Mutations in a minibinder against Leptospira TsaE

The target, the tRNA threonylcarbamoyladenosine biosynthesis protein TsaE from Leptospira (possibly one domain of it): MEPVFRNLKSEELDKPAEFLASIIRASLDRNLRPVFLFTGLMGAGKTTFTSRLVKKISPNANVNSPTYTLYNEYPIPQNEEKFYHFDLHRLKSSRDLEDLGFDEIWGKTGISIIEWWQVAREDLEILPLKIEAEFRFVSEEEREITFKSSDIFSIPDLGELWKESERLLL

The starting binder, 81 residues long: SDDDYTVDVEVKVDEDKKILRVKVTAENDNGEMSITQTRALADDGDDDQEFDVPVKFSIPSADGGKLTVSIKVKVLVEHDN

Structure prediction before any mutation:
Amino acid sequence: MEPVFRNLKSEELDKPAEFLASIIRASLDRNLRPVFLFTGLMGAGKTTFTSRLVKKISPNANVNSPTYTLYNEYPIPQNEEKFYHFDLHRLKSSRDLEDLGFDEIWGKTGISIIEWWQVAREDLEILPLKIEAEFRFVSEEEREITFKSSDIFSIPDLGELWKESERLLL
Amino acid sequence: SDDDYTVDVEVKVDEDKKILRVKVTAENDNGEMSITQTRALADDGDDDQEFDVPVKFSIPSADGGKLTVSIKVKVLVEHDN
Repeated sequence: MEPVFRNLKSEELDKPAEFLASIIRASLDRNLRPVFLFTGLMGAGKTTFTSRLVKKISPNANVNSPTYTLYNEYPIPQNEEKFYHFDLHRLKSSRDLEDLGFDEIWGKTGISIIEWWQVAREDLEILPLKIEAEFRFVSEEEREITFKSSDIFSIPDLGELWKESERLLL
Repeated sequence: SDDDYTVDVEVKVDEDKKILRVKVTAENDNGEMSITQTRALADDGDDDQEFDVPVKFSIPSADGGKLTVSIKVKVLVEHDN
């Protein structure tokens, strides 16, 4: 239920990226708006993985994370939705979220990947479909990614897709 | 000379929300692509808020290939004293 992709170098990110991409595509087909909560220390591979995932969903976009980035928007060609990539590490508390308009995005439009999401835990924990990805630095040559979601199994078709994708890609 | 395209750059500073928004759109006869980046502004009154906003993406070309658009937008936000 919590797939772990082990022994990852940068060129080995296609399988975990396809795991999330399949869930993203199925969610959009069902008019669902998941949020993806990325956890991991700086250098654990979050941005590299996000770039690979964006390439599968928005192939003409290139991901970067310049200083002071709050979030970037990338088009999803098939349905005029957007892929949002948030980095909240510069926010000091949940009060910094006031008036930023994220309540109009998260769970309502597009697909959101949120790094350093814990500052917004109270706003995010109430959303109906959350998928967590934990990035671990194992060594200079190895990373791991663990995916978790209790919410997805309350949605019959997505829970089945999750299990099938786990079986095919691990 | 066979794949002309236009690039529009829209920059908005929203002082109430403390954000900088940069939207880069490229368009030719074969398609359009737009990328938006949103940055946080500091509200503590520092004088030096300089933002480098690199944007890179592709649009279709007339011959079925791709044209890569690479743009760096530099924004200086100054406070009056």

The site centers on a target strand running from Leu70 to Pro75, flanked by loops that include Asn60 to Thr69, Arg90, Leu91, Asp99 and Leu100. In the starting design, binder strand 3 pairs backbone to backbone with the target between Tyr68 and Glu73, while binder strand 4 follows target Asn60, Asn62 and Asn64.

All structures and outcomes here come from comparing predicted complexes, and nothing is measured. Each variant adds one mutation to the incumbent, meaning the best design so far, and is judged against it.

1. Here's my read on M33E: probably a large loss in predicted affinity. Binder Met33, on strand 3, rests against target Asn60, Ala61 and Pro75, and with glutamate there the model cannot place the binder reliably. I infer that this patch suits a flexible, nonpolar side chain and offers a carboxylate too little in return for shedding its water. The starting design remains the incumbent.

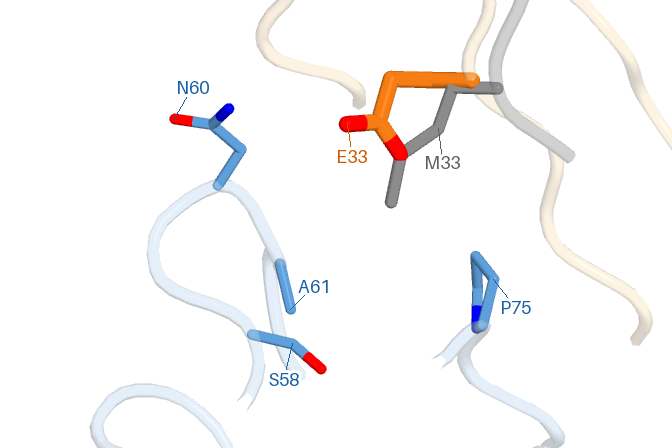
M33E near target Ser58, Asn60, Ala61 and Pro75, with the old side chain in gray, the new one in orange and target residues in blue. Dashes in these pictures mark polar contacts in a single prediction; some don't hold up in repeat predictions, and the text doesn't count them.

2. Per the model, A40L probably enhances recognition of the target. Binder Ala40, on strand 3, makes only a backbone hydrogen bond to target Tyr68. That bond is not seen in this variant, but leucine reaches target Leu70 and Leu91, and covering those hydrophobic side chains is the likely benefit. A40L is carried forward.

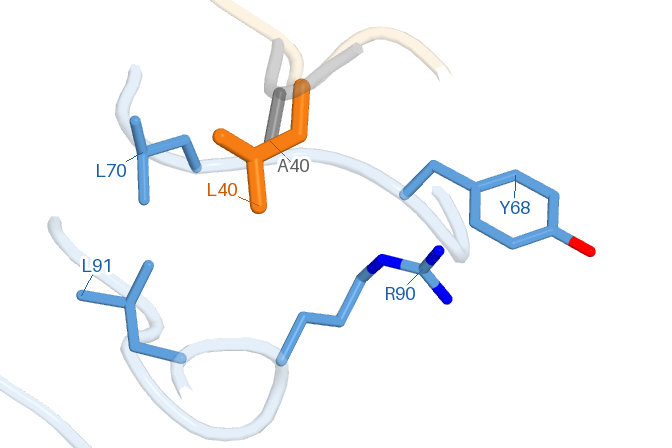
A40L with target Tyr68, Leu70, Arg90 and Leu91.

3. In the T36N variant, the binder's predicted hold on the target is weaker. At this strand 3 position, both residues lie against target Glu73 and pair with its backbone, so the contacts don't explain the drop. One possibility is that asparagine, a poorer strand former than threonine, supports the pairing less well. Thr36 stays.

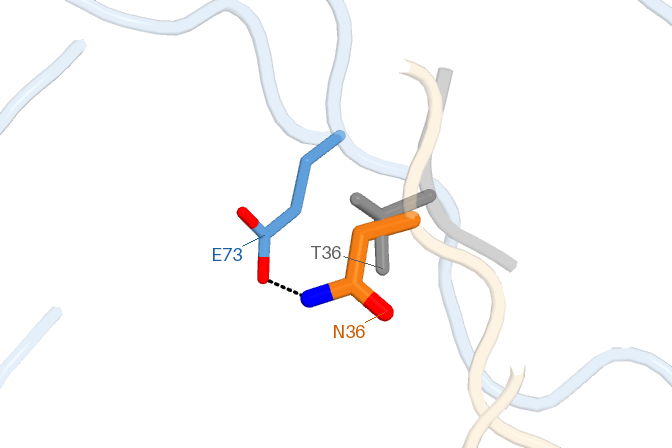
T36N beside target Glu73.

4. Under D43K, predicted binding is essentially unaffected. Asp43, in a binder loop, forms a salt bridge with target Lys92, whereas lysine forms one with target Asp96. With both charges available nearby, the reversal seems to trade one ion pair for a comparable one. The incumbent keeps Asp43.

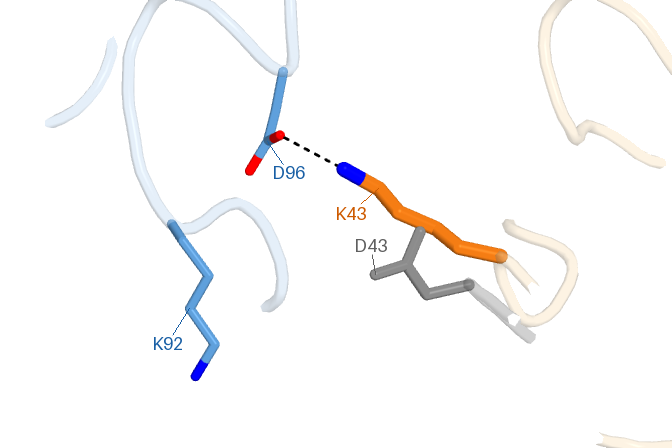
D43K with target Lys92 and Asp96.

5. For V55I, the computed effect is favorable for binding. Binder Val55, on strand 4, has no consistent target contact, and isoleucine only grazes target Asn64. The other changes are on binder strand 3: Ile35 now meets target Ala61, and Gln37 gains contact with target Thr69 and a hydrogen bond to target Asn72. The added bulk may help indirectly by settling the neighboring strand. V55I joins A40L in the incumbent.

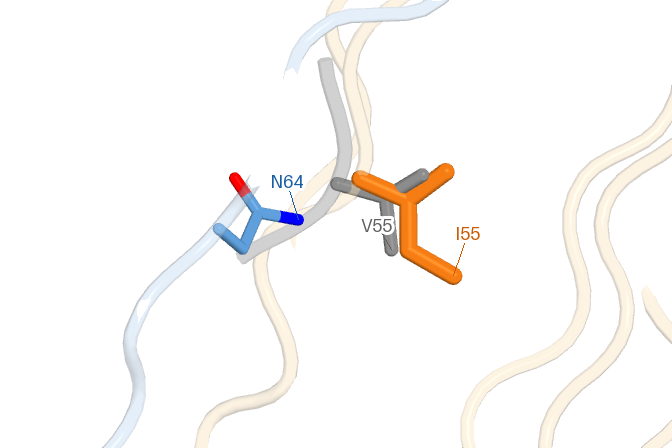
V55I beside target Asn64.

6. My read on I35V is that it probably makes no real difference to predicted affinity. On binder strand 3, valine keeps the contact with target Tyr74 but no longer reaches Ala61. Binder Arg39 and Leu40 also lose touch with target Pro66 and Arg90 respectively, and binder Lys56 loses its backbone bond to target Asn62. Those contacts appear dispensable here, but with nothing gained, Ile35 stays.

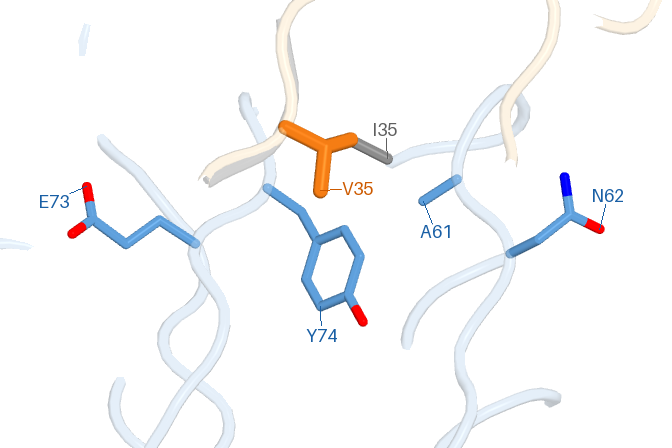
I35V with target Ala61, Asn62, Glu73 and Tyr74.

7. Per the model, I19V probably leaves recognition of the target intact. Both side chains, on binder strand 2, just brush target Leu70 and Leu100. Nearby, binder Lys17 exchanges its hydrogen bond to the backbone of target Asp99 for contact with Leu100. A slightly smaller branched hydrophobe seems to do the same job, and the incumbent is unchanged.

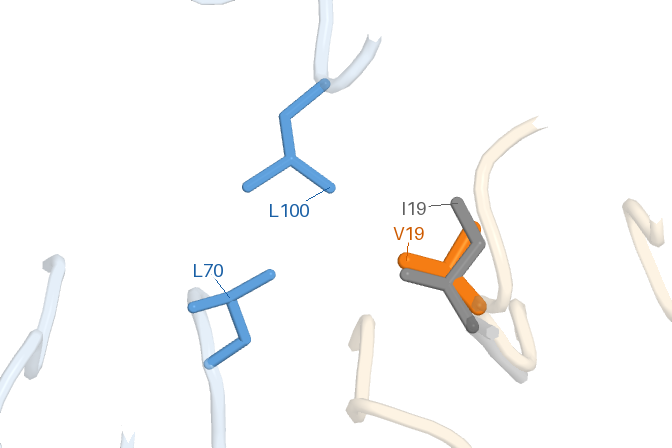
I19V with target Leu70 and Leu100.

8. In the T36V variant, the binder's modelled grip is weaker. Valine preserves the backbone pairing and packing with target Glu73, though binder Ile35 loses target Ala61 and binder Lys56 loses its bond to target Asn62. I35V tolerates those same losses, so they are a thin explanation. Since asparagine is polar and valine is beta-branched, yet both fall short, I suspect this position benefits from having both properties in threonine, which stays.

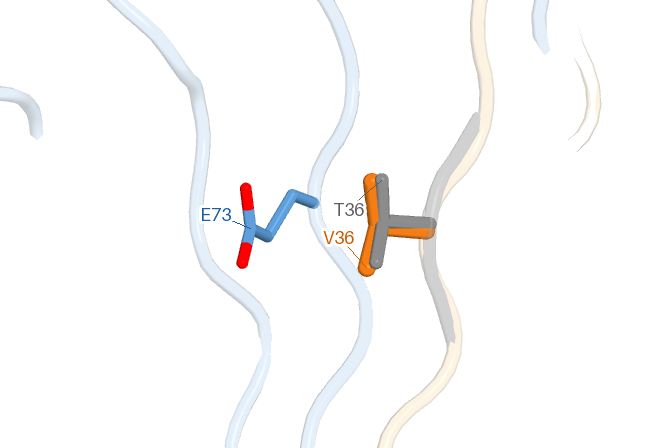
T36V beside target Glu73.

9. Under K17I, predicted binding is far worse. Lys17, in a binder loop, lies against target Asp99 and hydrogen bonds to its backbone, while the isoleucine variant yields no dependable complex. I19V gives up that hydrogen bond at no evident cost, so the more plausible loss is a long, positively charged side chain beside an acidic residue. Lys17 is retained.

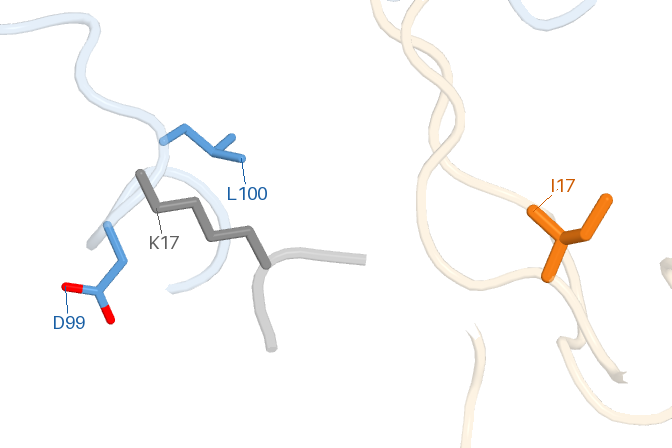
K17I laid onto the earlier design's pose, with target Asp99 and Leu100.

10. For L40V, the computed effect is strongly unfavorable for binding. In the incumbent, binder Leu40 spans target Leu70, Arg90 and Leu91, but valine reaches only Leu70. Also gone are the salt bridge from binder Arg21 to target Glu73, the hydrogen bond from binder Lys17 to target Asp99, and the contact of binder Ile35 with target Ala61. Together with the alanine comparison, this suggests that a hydrophobe here needs enough length to reach the target loop. Leu40 stays.

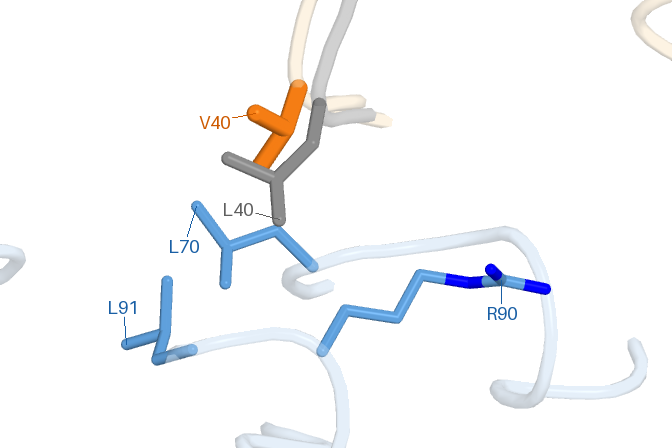
L40V with target Leu70, Arg90 and Leu91.

11. Here's my read on I19N: probably a large drop in predicted affinity. Asparagine gives up the light touch of binder Ile19 on target Leu70 and Leu100. Binder Lys17 shifts its contacts as in I19V, binder Leu40 leaves target Arg90, and binder Lys56 unpairs from target Asn62. Each of those secondary changes also occurs in a neutral variant, so I suspect the polar amide itself, disturbing nonpolar packing that valine can maintain. Ile19 is kept.

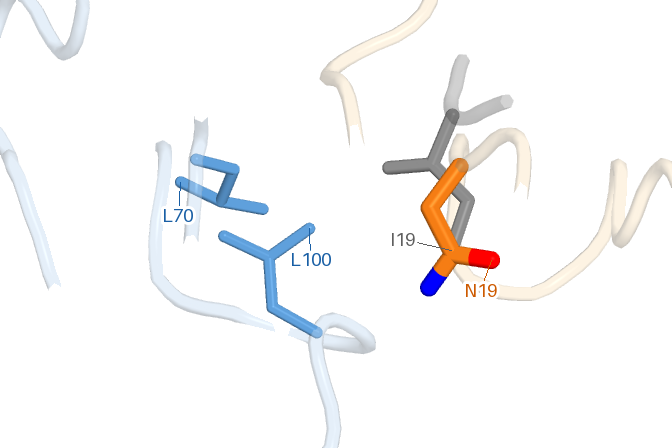
I19N with target Leu70 and Leu100.

12. Per the model, K17W probably impairs recognition severely. Where lysine sits against target Asp99, tryptophan leaves the binder without a trustworthy placement, so there are no new contacts to interpret. An aliphatic and an aromatic replacement both fare badly, which supports a need for lysine's charge or flexibility in this binder loop. The incumbent stands.

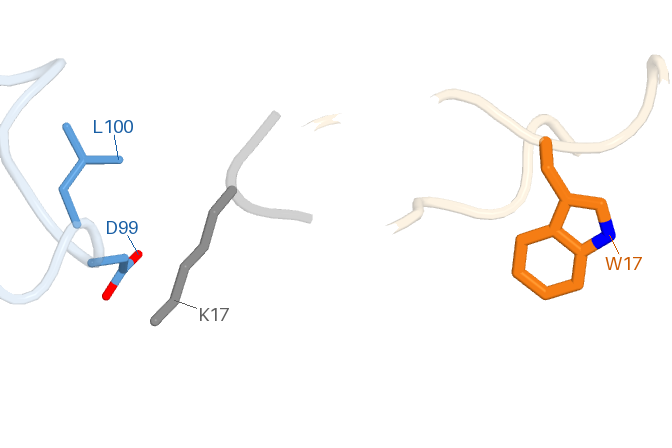
K17W laid onto the earlier design's pose, with target Asp99 and Leu100.

13. In the F57H variant, the binder's predicted hold is much weaker. Binder Phe57, on strand 4, only skims target Asn60, Ala61 and Asn62, yet with histidine the model finds no convincing bound arrangement. Such light contacts hardly explain the result. Phenylalanine may instead support the binder's own packing, and thus the position of strand 4, in a way the smaller, more polar ring cannot. Phe57 stays.

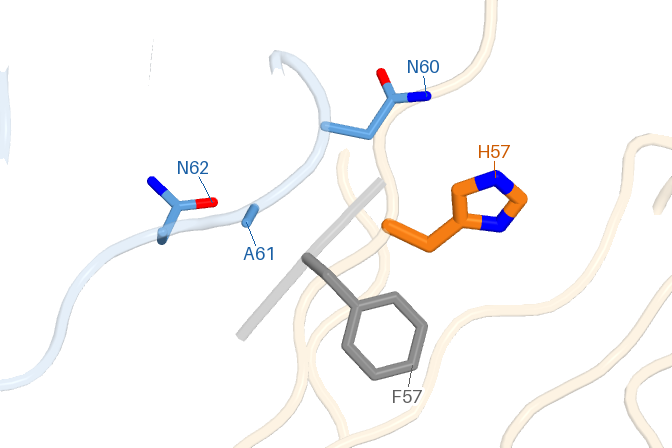
F57H laid onto the earlier design's pose, with target Asn60, Ala61 and Asn62.

14. Under S58A, binding is expected to stay about the same. Serine and alanine, on binder strand 4, both rest against target Asn60 and pair with its backbone. That hydrogen bond uses only main-chain atoms, which is probably why the hydroxyl can go. The mutation is not carried forward.

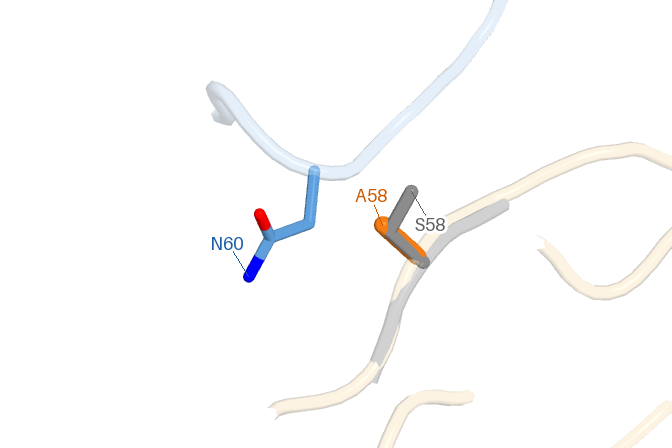
S58A beside target Asn60.

15. For Q37L, the predicted effect on binding is strongly unfavorable. Binder Gln37, on strand 3, fits against target Pro66, Thr69 and Asn72 and hydrogen bonds to Asn72. Leucine retains only the packing on Asn72, and the salt bridge between binder Arg21 and target Glu73 disappears too. This fairly polar niche seems to call for an amide that can donate and accept hydrogen bonds. Gln37 is retained.

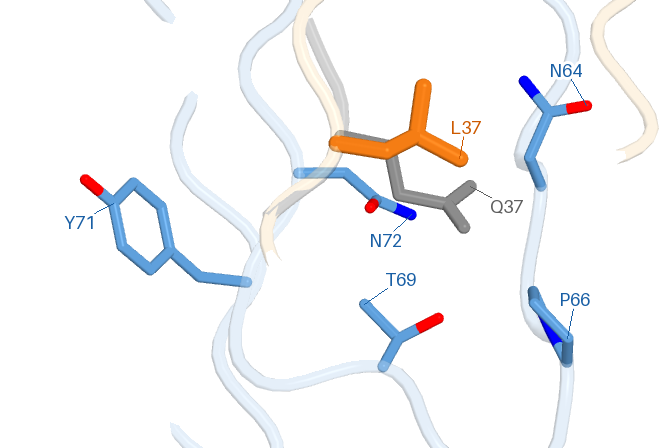
Q37L with target Asn64, Pro66, Thr69, Tyr71 and Asn72.

16. My read on S58Q: probably no real change in predicted affinity. Glutamine keeps serine's backbone bond and packing with target Asn60, and its extra length finds no new partner. Taken with S58A, this suggests that binder position 58 contributes mostly through its main chain. Ser58 stays.

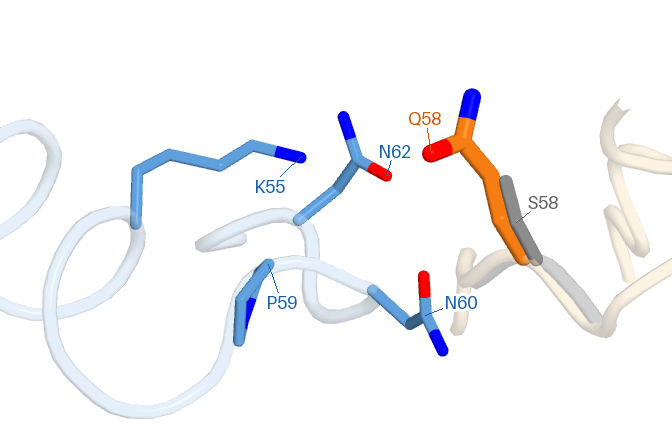
S58Q with target Lys55, Pro59, Asn60 and Asn62.

17. Per the model, T38W probably impairs recognition a great deal. Binder Thr38, on strand 3, pairs with the backbone of target Leu70 and Tyr71 and leans on Tyr71. Tryptophan keeps all this and adds hydrogen bonds to target Tyr71 and Glu73. However, binder Arg21 loses its hydrogen bond and salt bridge to those same residues, and binder Ile35 loses target Ala61. The bulky indole likely displaces an arginine worth more than the new bonds. Thr38 is kept.

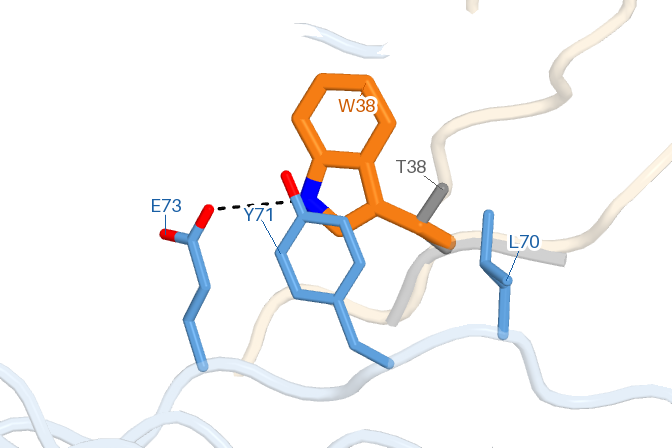
T38W with target Leu70, Tyr71 and Glu73.

18. In the R39Q variant, the binder's predicted hold on the target is stronger. Binder Arg39, on strand 3, contacts target Pro66 and Tyr68, and glutamine keeps only Tyr68. Meanwhile, binder Gln37 gains a hydrogen bond to the backbone of target Asn64. Positions 37 and 39 share a face of the strand, so the shorter, neutral residue may give Gln37 room to settle. R39Q is carried forward.

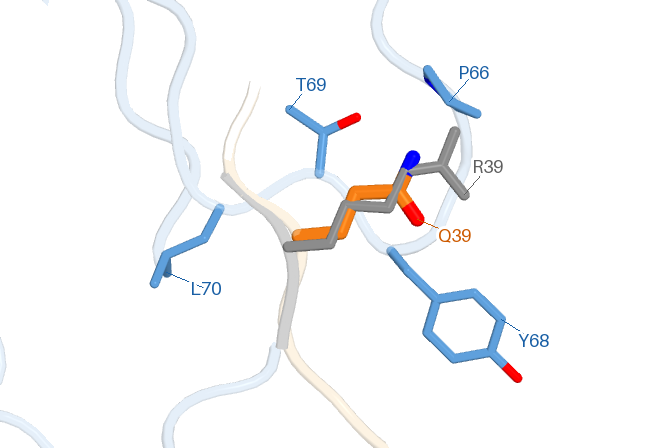
R39Q with target Pro66, Tyr68, Thr69 and Leu70.

The best design overall is R39Q+A40L+V55I, which ranks far above the start and has a confidently predicted interface: SDDDYTVDVEVKVDEDKKILRVKVTAENDNGEMSITQTQLLADDGDDDQEFDVPIKFSIPSADGGKLTVSIKVKVLVEHDN

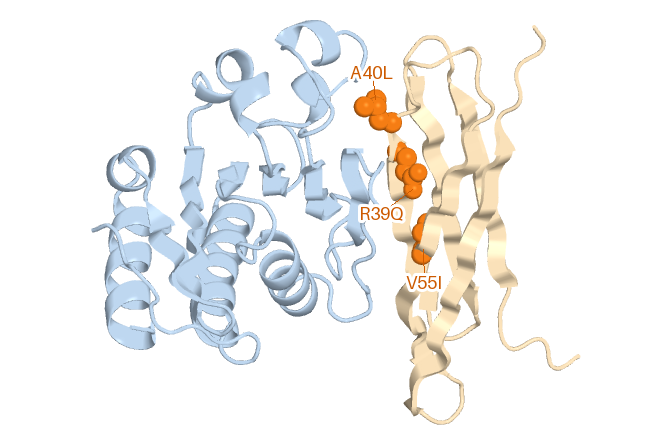
The whole final complex, with the target in pale blue, the binder in pale orange and the side chains changed by R39Q+A40L+V55I as orange spheres.

For this target, the predictions favor a binder whose strand 3 pairs with the target backbone from Tyr68 to Glu73 and whose strand 4 pairs at target Asn60 and Asn62. Strand 3 does best with a long nonpolar side chain toward each end, Met33 against target Ala61 and Pro75, and Leu40 reaching target Arg90 and Leu91. Between them, the model prefers threonine at binder positions 36 and 38, Gln37 bonding to target Asn64, Thr69 and Asn72, and glutamine over arginine at binder position 39. It also favors keeping binder Lys17 beside target Asp99 and, on indirect evidence, leaving binder Arg21 free to engage target Tyr71 and Glu73.

Binder positions with little direct contact matter too, with the predictions favoring isoleucine or valine at 19, isoleucine at 55 and phenylalanine at 57. Positions 43 and 58 tolerate the mutations tried, and 35 accepts valine. The changes to avoid in the binder are a negative charge at 33, a hydrophobe at 17 or 37, a polar residue at 19 or 57, asparagine or valine at 36, a short side chain at 40, and a bulky ring at 38.